Mutational analysis of a minibinder against a DUF4489 domain-containing protein

The target was a DUF4489 domain-containing protein from a Clostridiaceae bacterium.

Target sequence: MPEYDKYEKDDYKKDDRKDDYKKDDHDCGCAKCCEPGHPLPKPILFECGNGGGFTFSANCSNSKEENATCICTPKTVANVTVDTSCLCRPKVKIEFSSIIHFIPDNDGHAQLEFDLVRCCKDFPECVIGTWNYEIEDDDKFAKSFCFDYCDCSTCPGCCTYIVKCRPVFVKDATICVTNCQLAVFAQGH

Starting minibinder sequence: RVIRRYELSLNGRVVATIELDEDLRVVQIQSFLNFAAYRVGKGRFRVLDRRTDRWYPVLLEDMRRLN

A model of the two together, with the target as the first chain:
């Protein structure tokens, strides 16, 4: 019986992101298969970015009736760029990890905000997720802080994912965020 | 320890999930898309919609508990 070639082609990158990543390559499919077999996996783009350590050390004057937002410039704690131009309806898994260090002066109180920002070429910058962490304690400690996110609403293109951190408030404490790492996995439809 | 989880909704749409400890302190808030939720007092929250720059007060007692 004649075999019909109905497979769509996938476009995939090799191991070097500085290589030519052309939009016009429409090889998006699995290899043509003449045998019964296991489902073939779709190509995955994987990128990692690391951030350095930093410290927010502030005492914000807050209203005693409610917490005030601290006016501190958000700091980029990690970023990573992924080019999904050759993926059909890309979906991106974003994973962030860090260590939060809390150093109170007597009884300290702090809240951090982490924004996940997507910045794609030719598109407005967009906050796509926000995570808040609050602590009140008279003892110092360090804690792993992690989150993940699935971005299923992005268009194909070269996008930078950025994690920005700012203190919402810091009272009688120093708070540090260290060991920041951001990873993205992208796959086409 | 004991983590209580809540869904924060505006107009029937879940816009954040909130994890509190046994003292009702925020362990973590995850806000979706262009929303940002904040604790402003014991059992009191407010949500910013970044698209409209509007704030919405929400009480913990009006949230759906998940566990």
């Amino acid at each position: 019986m004649p075999e019909y070639d109905k497979y769509e082609k996938d476009d995939y990158k090799k191991d070097d992101r500085k290589d030519d990543y052309k939009k016009d390559d429409h090889d998006c499919g699995c290899a043509k298969c003449c045998e019964p077999g296991h489902p073939l996996p779709k190509p995955i783009l994987f990128e990692c970015g690391n951030g350095g350590g930093f410290t927010f050390s502030a005492n914000c004057s807050n209203s005693k009736e409610e917490n005030a937002t601290c006016i501190c410039t958000p700091k980029t704690v990690a970023n990573v760029t992924v080019d999904t131009s050759c993926l059909c309806r890309p979906k991106v898994k974003i994973e962030f990890s860090s260590i939060i260090h809390f150093i109170p002066d007597n009884d300290g109180h702090a809240q951090l905000e982490f924004d996940l920002v997507r910045c794609c070429k030719d598109f407005p910058e967009c906050v796509i997720g926000t995570w808040n962490y609050e602590i009140e304690d008279d003892d110092k400690f360090a804690k792993s802080f992690c989150f993940d996110y699935c971005d299923c609403s992005t268009c194909p293109g070269c996008c930078t994912y950025i994690v920005k951190c700012r203190p919402v408030f810091v009272k009688d404490a120093t708070i540090c965020v260290t060991n920041c790492q951001l990873a993205v996995f992208a796959q086409g439809h | 320890r004991v983590i209580r989880r809540y869904e924060l909704s505006l107009n029937g749409r879940v816009v954040a999930t909130i994890e509190l400890d046994e003292d009702l302190r925020v362990v973590q808030i995850q806000s979706f898309l262009n929303f940002a939720a904040y604790r402003v007092g014991k059992g009191r929250f407010r949500v910013l919609d970044r698209r409209t720059d509007r704030w919405y007060p929400v009480l913990l007692e009006d949230m759906r508990r998940l566990n």

Binding was never measured, and every structure and outcome described here is a computational prediction.

The first trial changed R to T at position 25 of the starting binder, a loop residue that lay against target E136 and formed a salt bridge with it. Predicted affinity fell, and the variant could not be placed reliably on the target. Threonine, short and uncharged, probably could not replace the ion pair. The starting design remained the template, meaning the best design so far and the basis for the next trial.

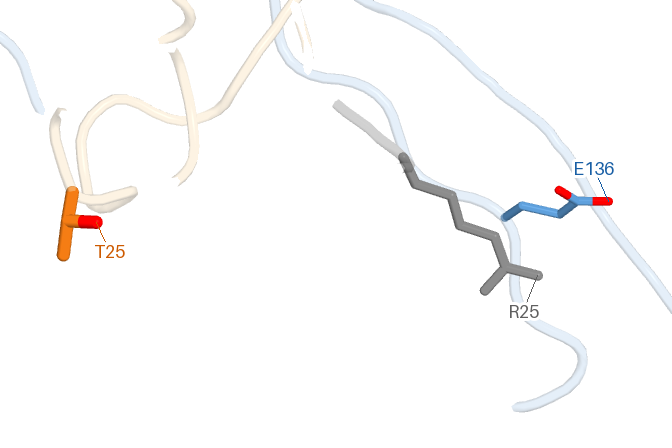
R to T at position 25, overlaid on the template pose, with the old side chain gray, the new one orange and target E136 blue. These views use one predicted model apiece and draw its polar contacts as dashes; a bond that most other predictions lack is treated as absent in the text.

Trial 2 changed S to H at position 31, in the binder's third strand, where the serine shared a backbone hydrogen bond with target T130. The mutation was expected to reduce affinity, and no dependable complex emerged. Backbone bonding does not itself require serine, so the ring may have crowded the paired strands.

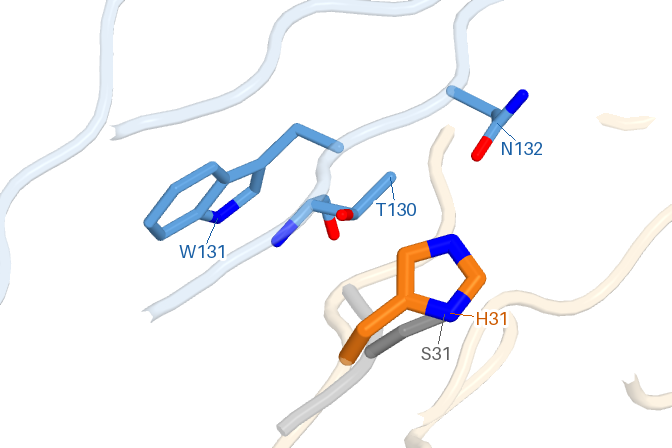
S to H at position 31, overlaid on the template pose beside target T130, W131 and N132.

Trial 3 combined R to H at position 25, S to H at position 31, R to H at position 39 and V to H at position 40. Binder R25 and S31 contacted target E136 and T130, while in the fourth strand R39 formed a salt bridge with target E134 and V40 grazed target E66. Predicted affinity fell, leaving the binding mode uncertain. Histidine at position 31 had been unfavorable alone, but the share of each mutation here could not be separated.

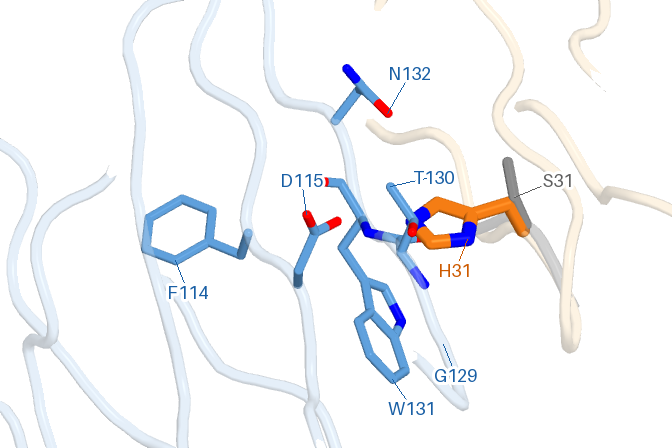
S to H at position 31 in the combined variant, overlaid on the template pose near target D115, T130 and W131.

In trial 4, V to Y at position 26 replaced a loop residue that rested on target E134. This was expected to reduce affinity. No reliable pose was obtained, though the aromatic ring may have been too bulky for the site.

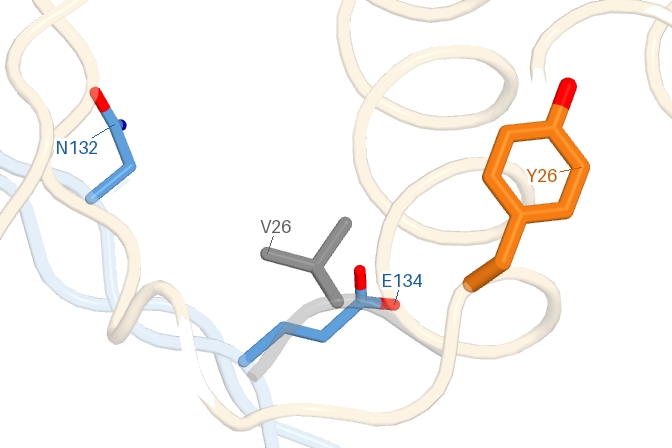
V to Y at position 26, overlaid on the template pose beside target N132 and E134.

Trial 5 altered the same contact with target E134 through V to I at position 26. Predicted affinity was essentially unchanged, and the template kept valine. Isoleucine also lay against E134, suggesting that the site accepted a modestly larger aliphatic group without benefiting from it.

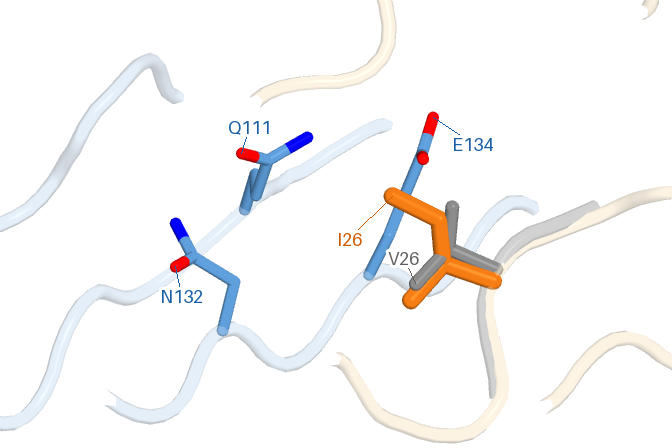
V to I at position 26, with target Q111, N132 and E134.

Trial 6 changed S to Q at position 31, the backbone partner of target T130. Predicted affinity fell, and the binder's placement was unresolved. Since flexible glutamine fared like histidine, size seemed a likelier cause than ring shape.

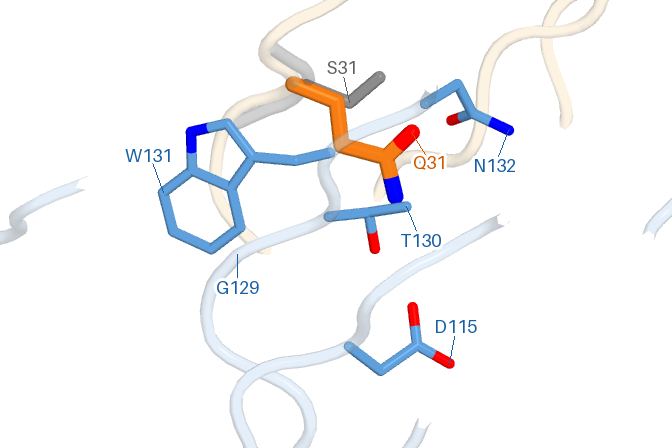
S to Q at position 31, overlaid on the template pose near target D115, T130 and N132.

Trial 7 introduced L to E at position 59, in a loop with no persistent target contact. Predicted affinity held level, and the mutation was not retained. The glutamate likewise found no lasting partner, which probably explained the indifference. Elsewhere, binder I29 gained packing against target N132 without evident benefit.

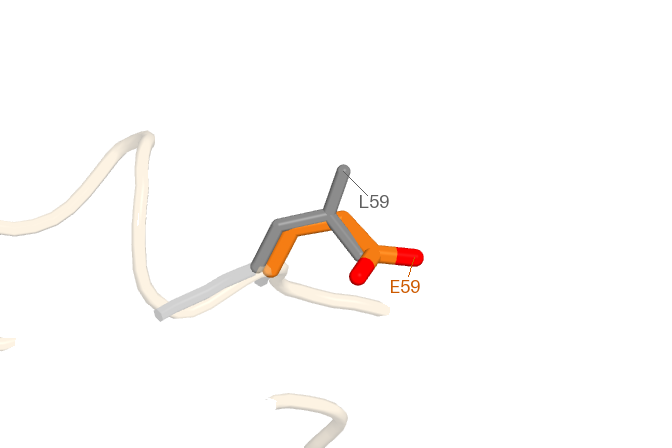
L to E at position 59, with no target residue near enough to draw.

Trial 8 changed R to M at position 50. This loop arginine formed salt bridges with target E113 and D115 and a hydrogen bond with target T130. The mutation was expected to reduce affinity, and it yielded no trustworthy pose. Methionine keeps much of arginine's length, so the loss probably lay in the charged, hydrogen-bonding tip.

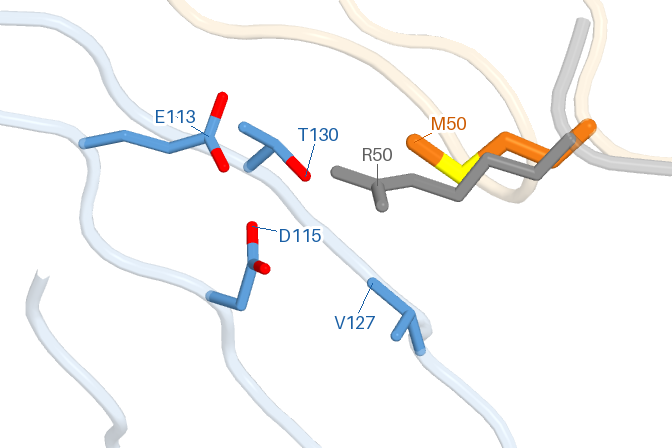
R to M at position 50, overlaid on the template pose with target E113, D115, V127 and T130.

In trial 9, L to Y at position 33 replaced a loop residue whose backbone bonded to that of target I128. Predicted affinity rose sharply, and the variant became the template. The tyrosine only brushed target V127, I128 and G129, without that bond. Elsewhere, binder V27 gained a backbone hydrogen bond with target E134, while binder R39 lost its salt bridge to the same residue. Better strand pairing around V27 may have helped, but the tyrosine's own contacts did not explain so large a gain.

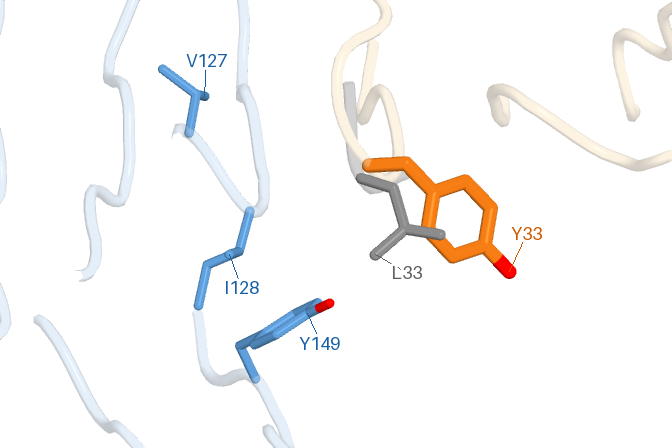
L to Y at position 33, with target V127, I128 and Y149.

Trial 10 changed R to A at position 50 of the new template, where arginine paired with target E113 and D115, bonded to T130 and lay against V127. Predicted affinity fell steeply, and the complex could not be modelled with confidence. As with methionine, removing the positive charge beside two acidic residues was the likely cause.

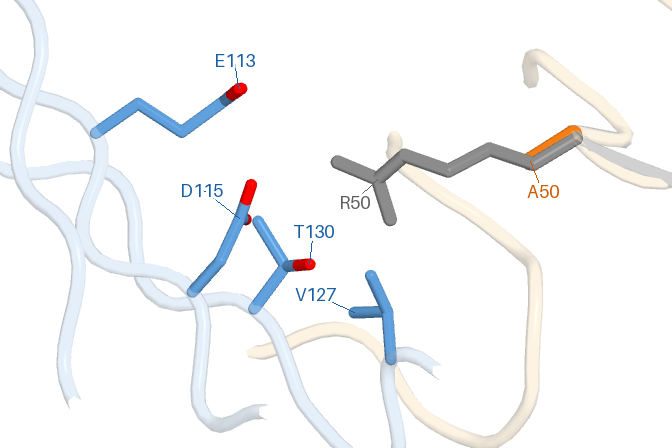
R to A at position 50, overlaid on the template pose with target E113, D115, V127 and T130.

Trial 11 changed Q to L at position 28, a third-strand residue in only glancing contact with target W131, N132, Y133 and F145. The mutation was expected to enhance affinity greatly and joined Y33 in the template. Leucine packed against target Y133 and F145, the binder shifted, and its R50 lost the salt bridge to target E113. Burying a nonpolar side chain against the aromatic rings apparently outweighed that loss.

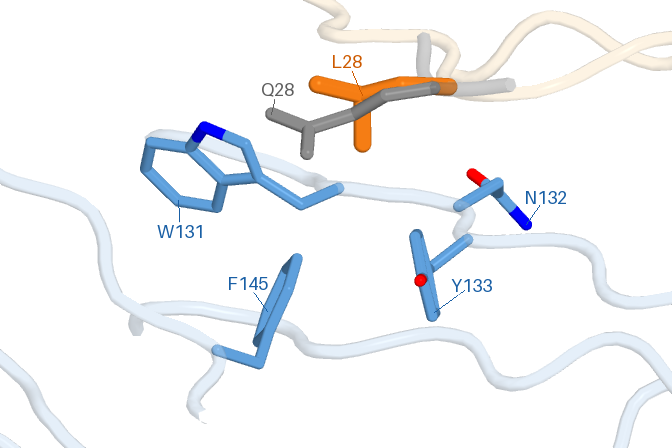
Q to L at position 28, with target W131, N132, Y133 and F145.

Trial 12 combined I to V at position 18, L to V at position 20, L to G at position 24 and Y to R at position 33. The first two lay in the binder's second strand and the third in a loop, all without sustained target contact, whereas Y33 skimmed target V127, I128 and G129. Predicted affinity rose, and all four mutations entered the template. R33 restored the backbone hydrogen bond with target I128, while the other three still made no stable contact. The pose moved again, with binder R50 regaining target E113 and binder V26 losing its packing on target E134. The recovered bonds plausibly contributed, although no single mutation could be credited.

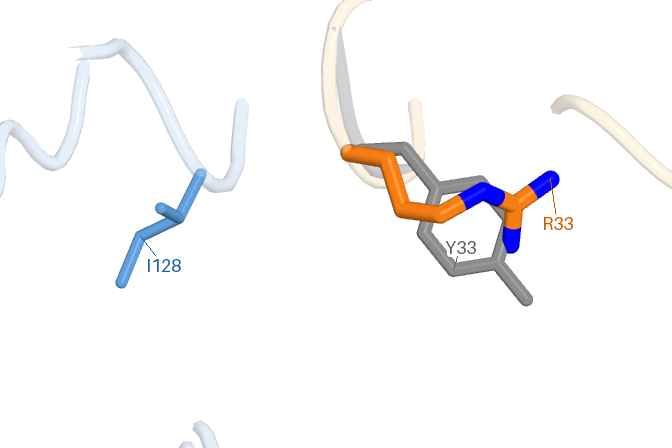
Y to R at position 33, with target I128.

Trial 13 changed R to H at position 39, which in this template again formed a salt bridge with target E134. Little change in affinity was predicted, so arginine stayed. Histidine hydrogen-bonded to E134 and packed against it, perhaps compensating for the ion pair. Binder I29 and Y38 gained packing on target N132 and V168, respectively, while binder R33 lost its backbone bond to target I128.

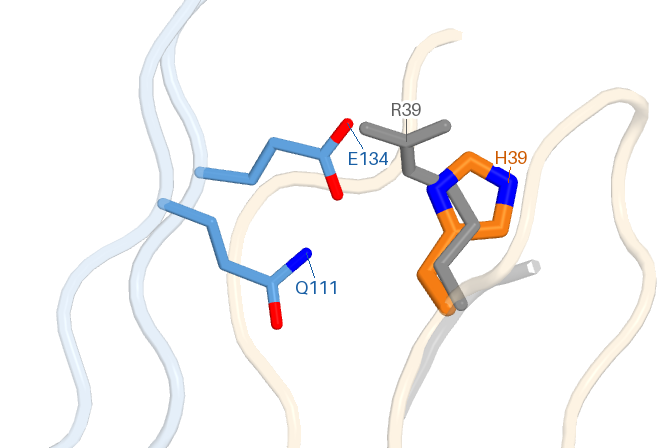
R to H at position 39, with target Q111 and E134 and the template overlaid on the new pose.

In trial 14, Q to I at position 30 replaced a third-strand residue that rested against target W131. This was expected to reduce affinity substantially. Isoleucine instead contacted target Y133 and F145, and binder L28 lost the packing on W131 that it had in the template. The new side chain may have competed with L28 for one patch while leaving the tryptophan less covered.

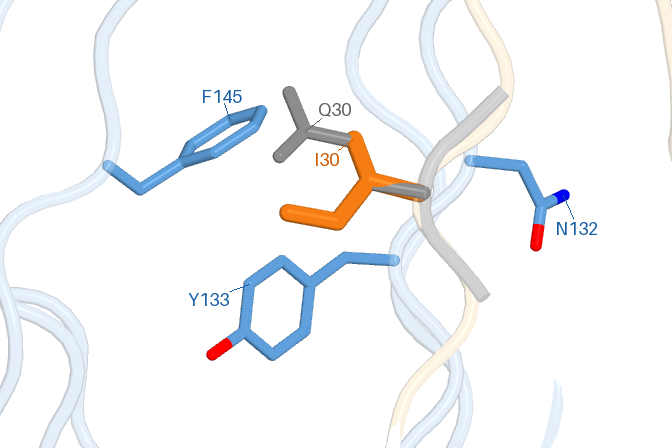
Q to I at position 30, with target N132, Y133 and F145 and the template overlaid on the new pose.

Trial 15 changed S to R at position 31, whose backbone still bonded to target T130. A large fall in predicted affinity followed, with no credible binding mode. Together with histidine and glutamine, arginine suggested that this site had little room for a large side chain.

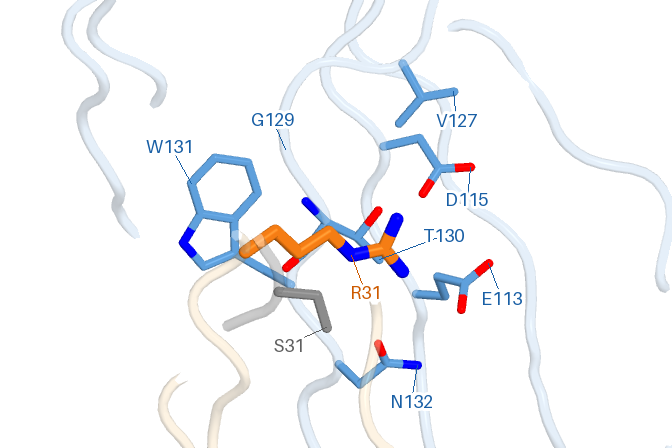
S to R at position 31, overlaid on the template pose near target E113, D115 and T130.

The best design came from trial 12, with a predicted affinity far above that of the start and a confidently modelled interface. It carried I to V at position 18, L to V at position 20, L to G at position 24, Q to L at position 28 and L to R at position 33.

Final minibinder sequence: RVIRRYELSLNGRVVATVEVDEDGRVVLIQSFRNFAAYRVGKGRFRVLDRRTDRWYPVLLEDMRRLN

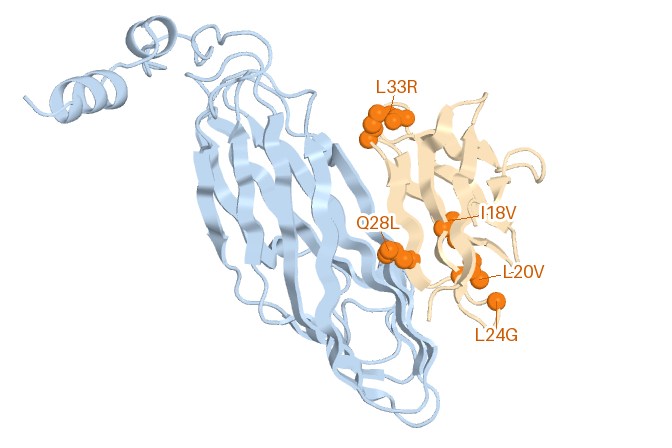
The final complex, with the target pale blue, the binder pale orange and side chains differing from the start as orange spheres.

Overall, the predictions favored a binder that paired with an exposed target strand, through backbone bonds from binder V27, I29, S31 and R33 to target E134, N132, T130 and I128, respectively. Along this segment they favored nonpolar leucine at position 28 against target W131, Y133 and F145, glutamine at position 30 against W131, and small serine at position 31. Position 33 accommodated tyrosine or arginine, although only tyrosine was tested alone.

The target's acidic residues were best met by arginine at binder position 50, beside E113 and D115, and at position 25, beside E136, whereas position 39 could engage E134 with arginine or histidine. Binder Y38 hydrogen-bonded to target E113 and R166 but was never varied. The predictions argued against removing the charge at binder positions 25 or 50, enlarging position 31, or placing tyrosine at position 26 or isoleucine at position 30.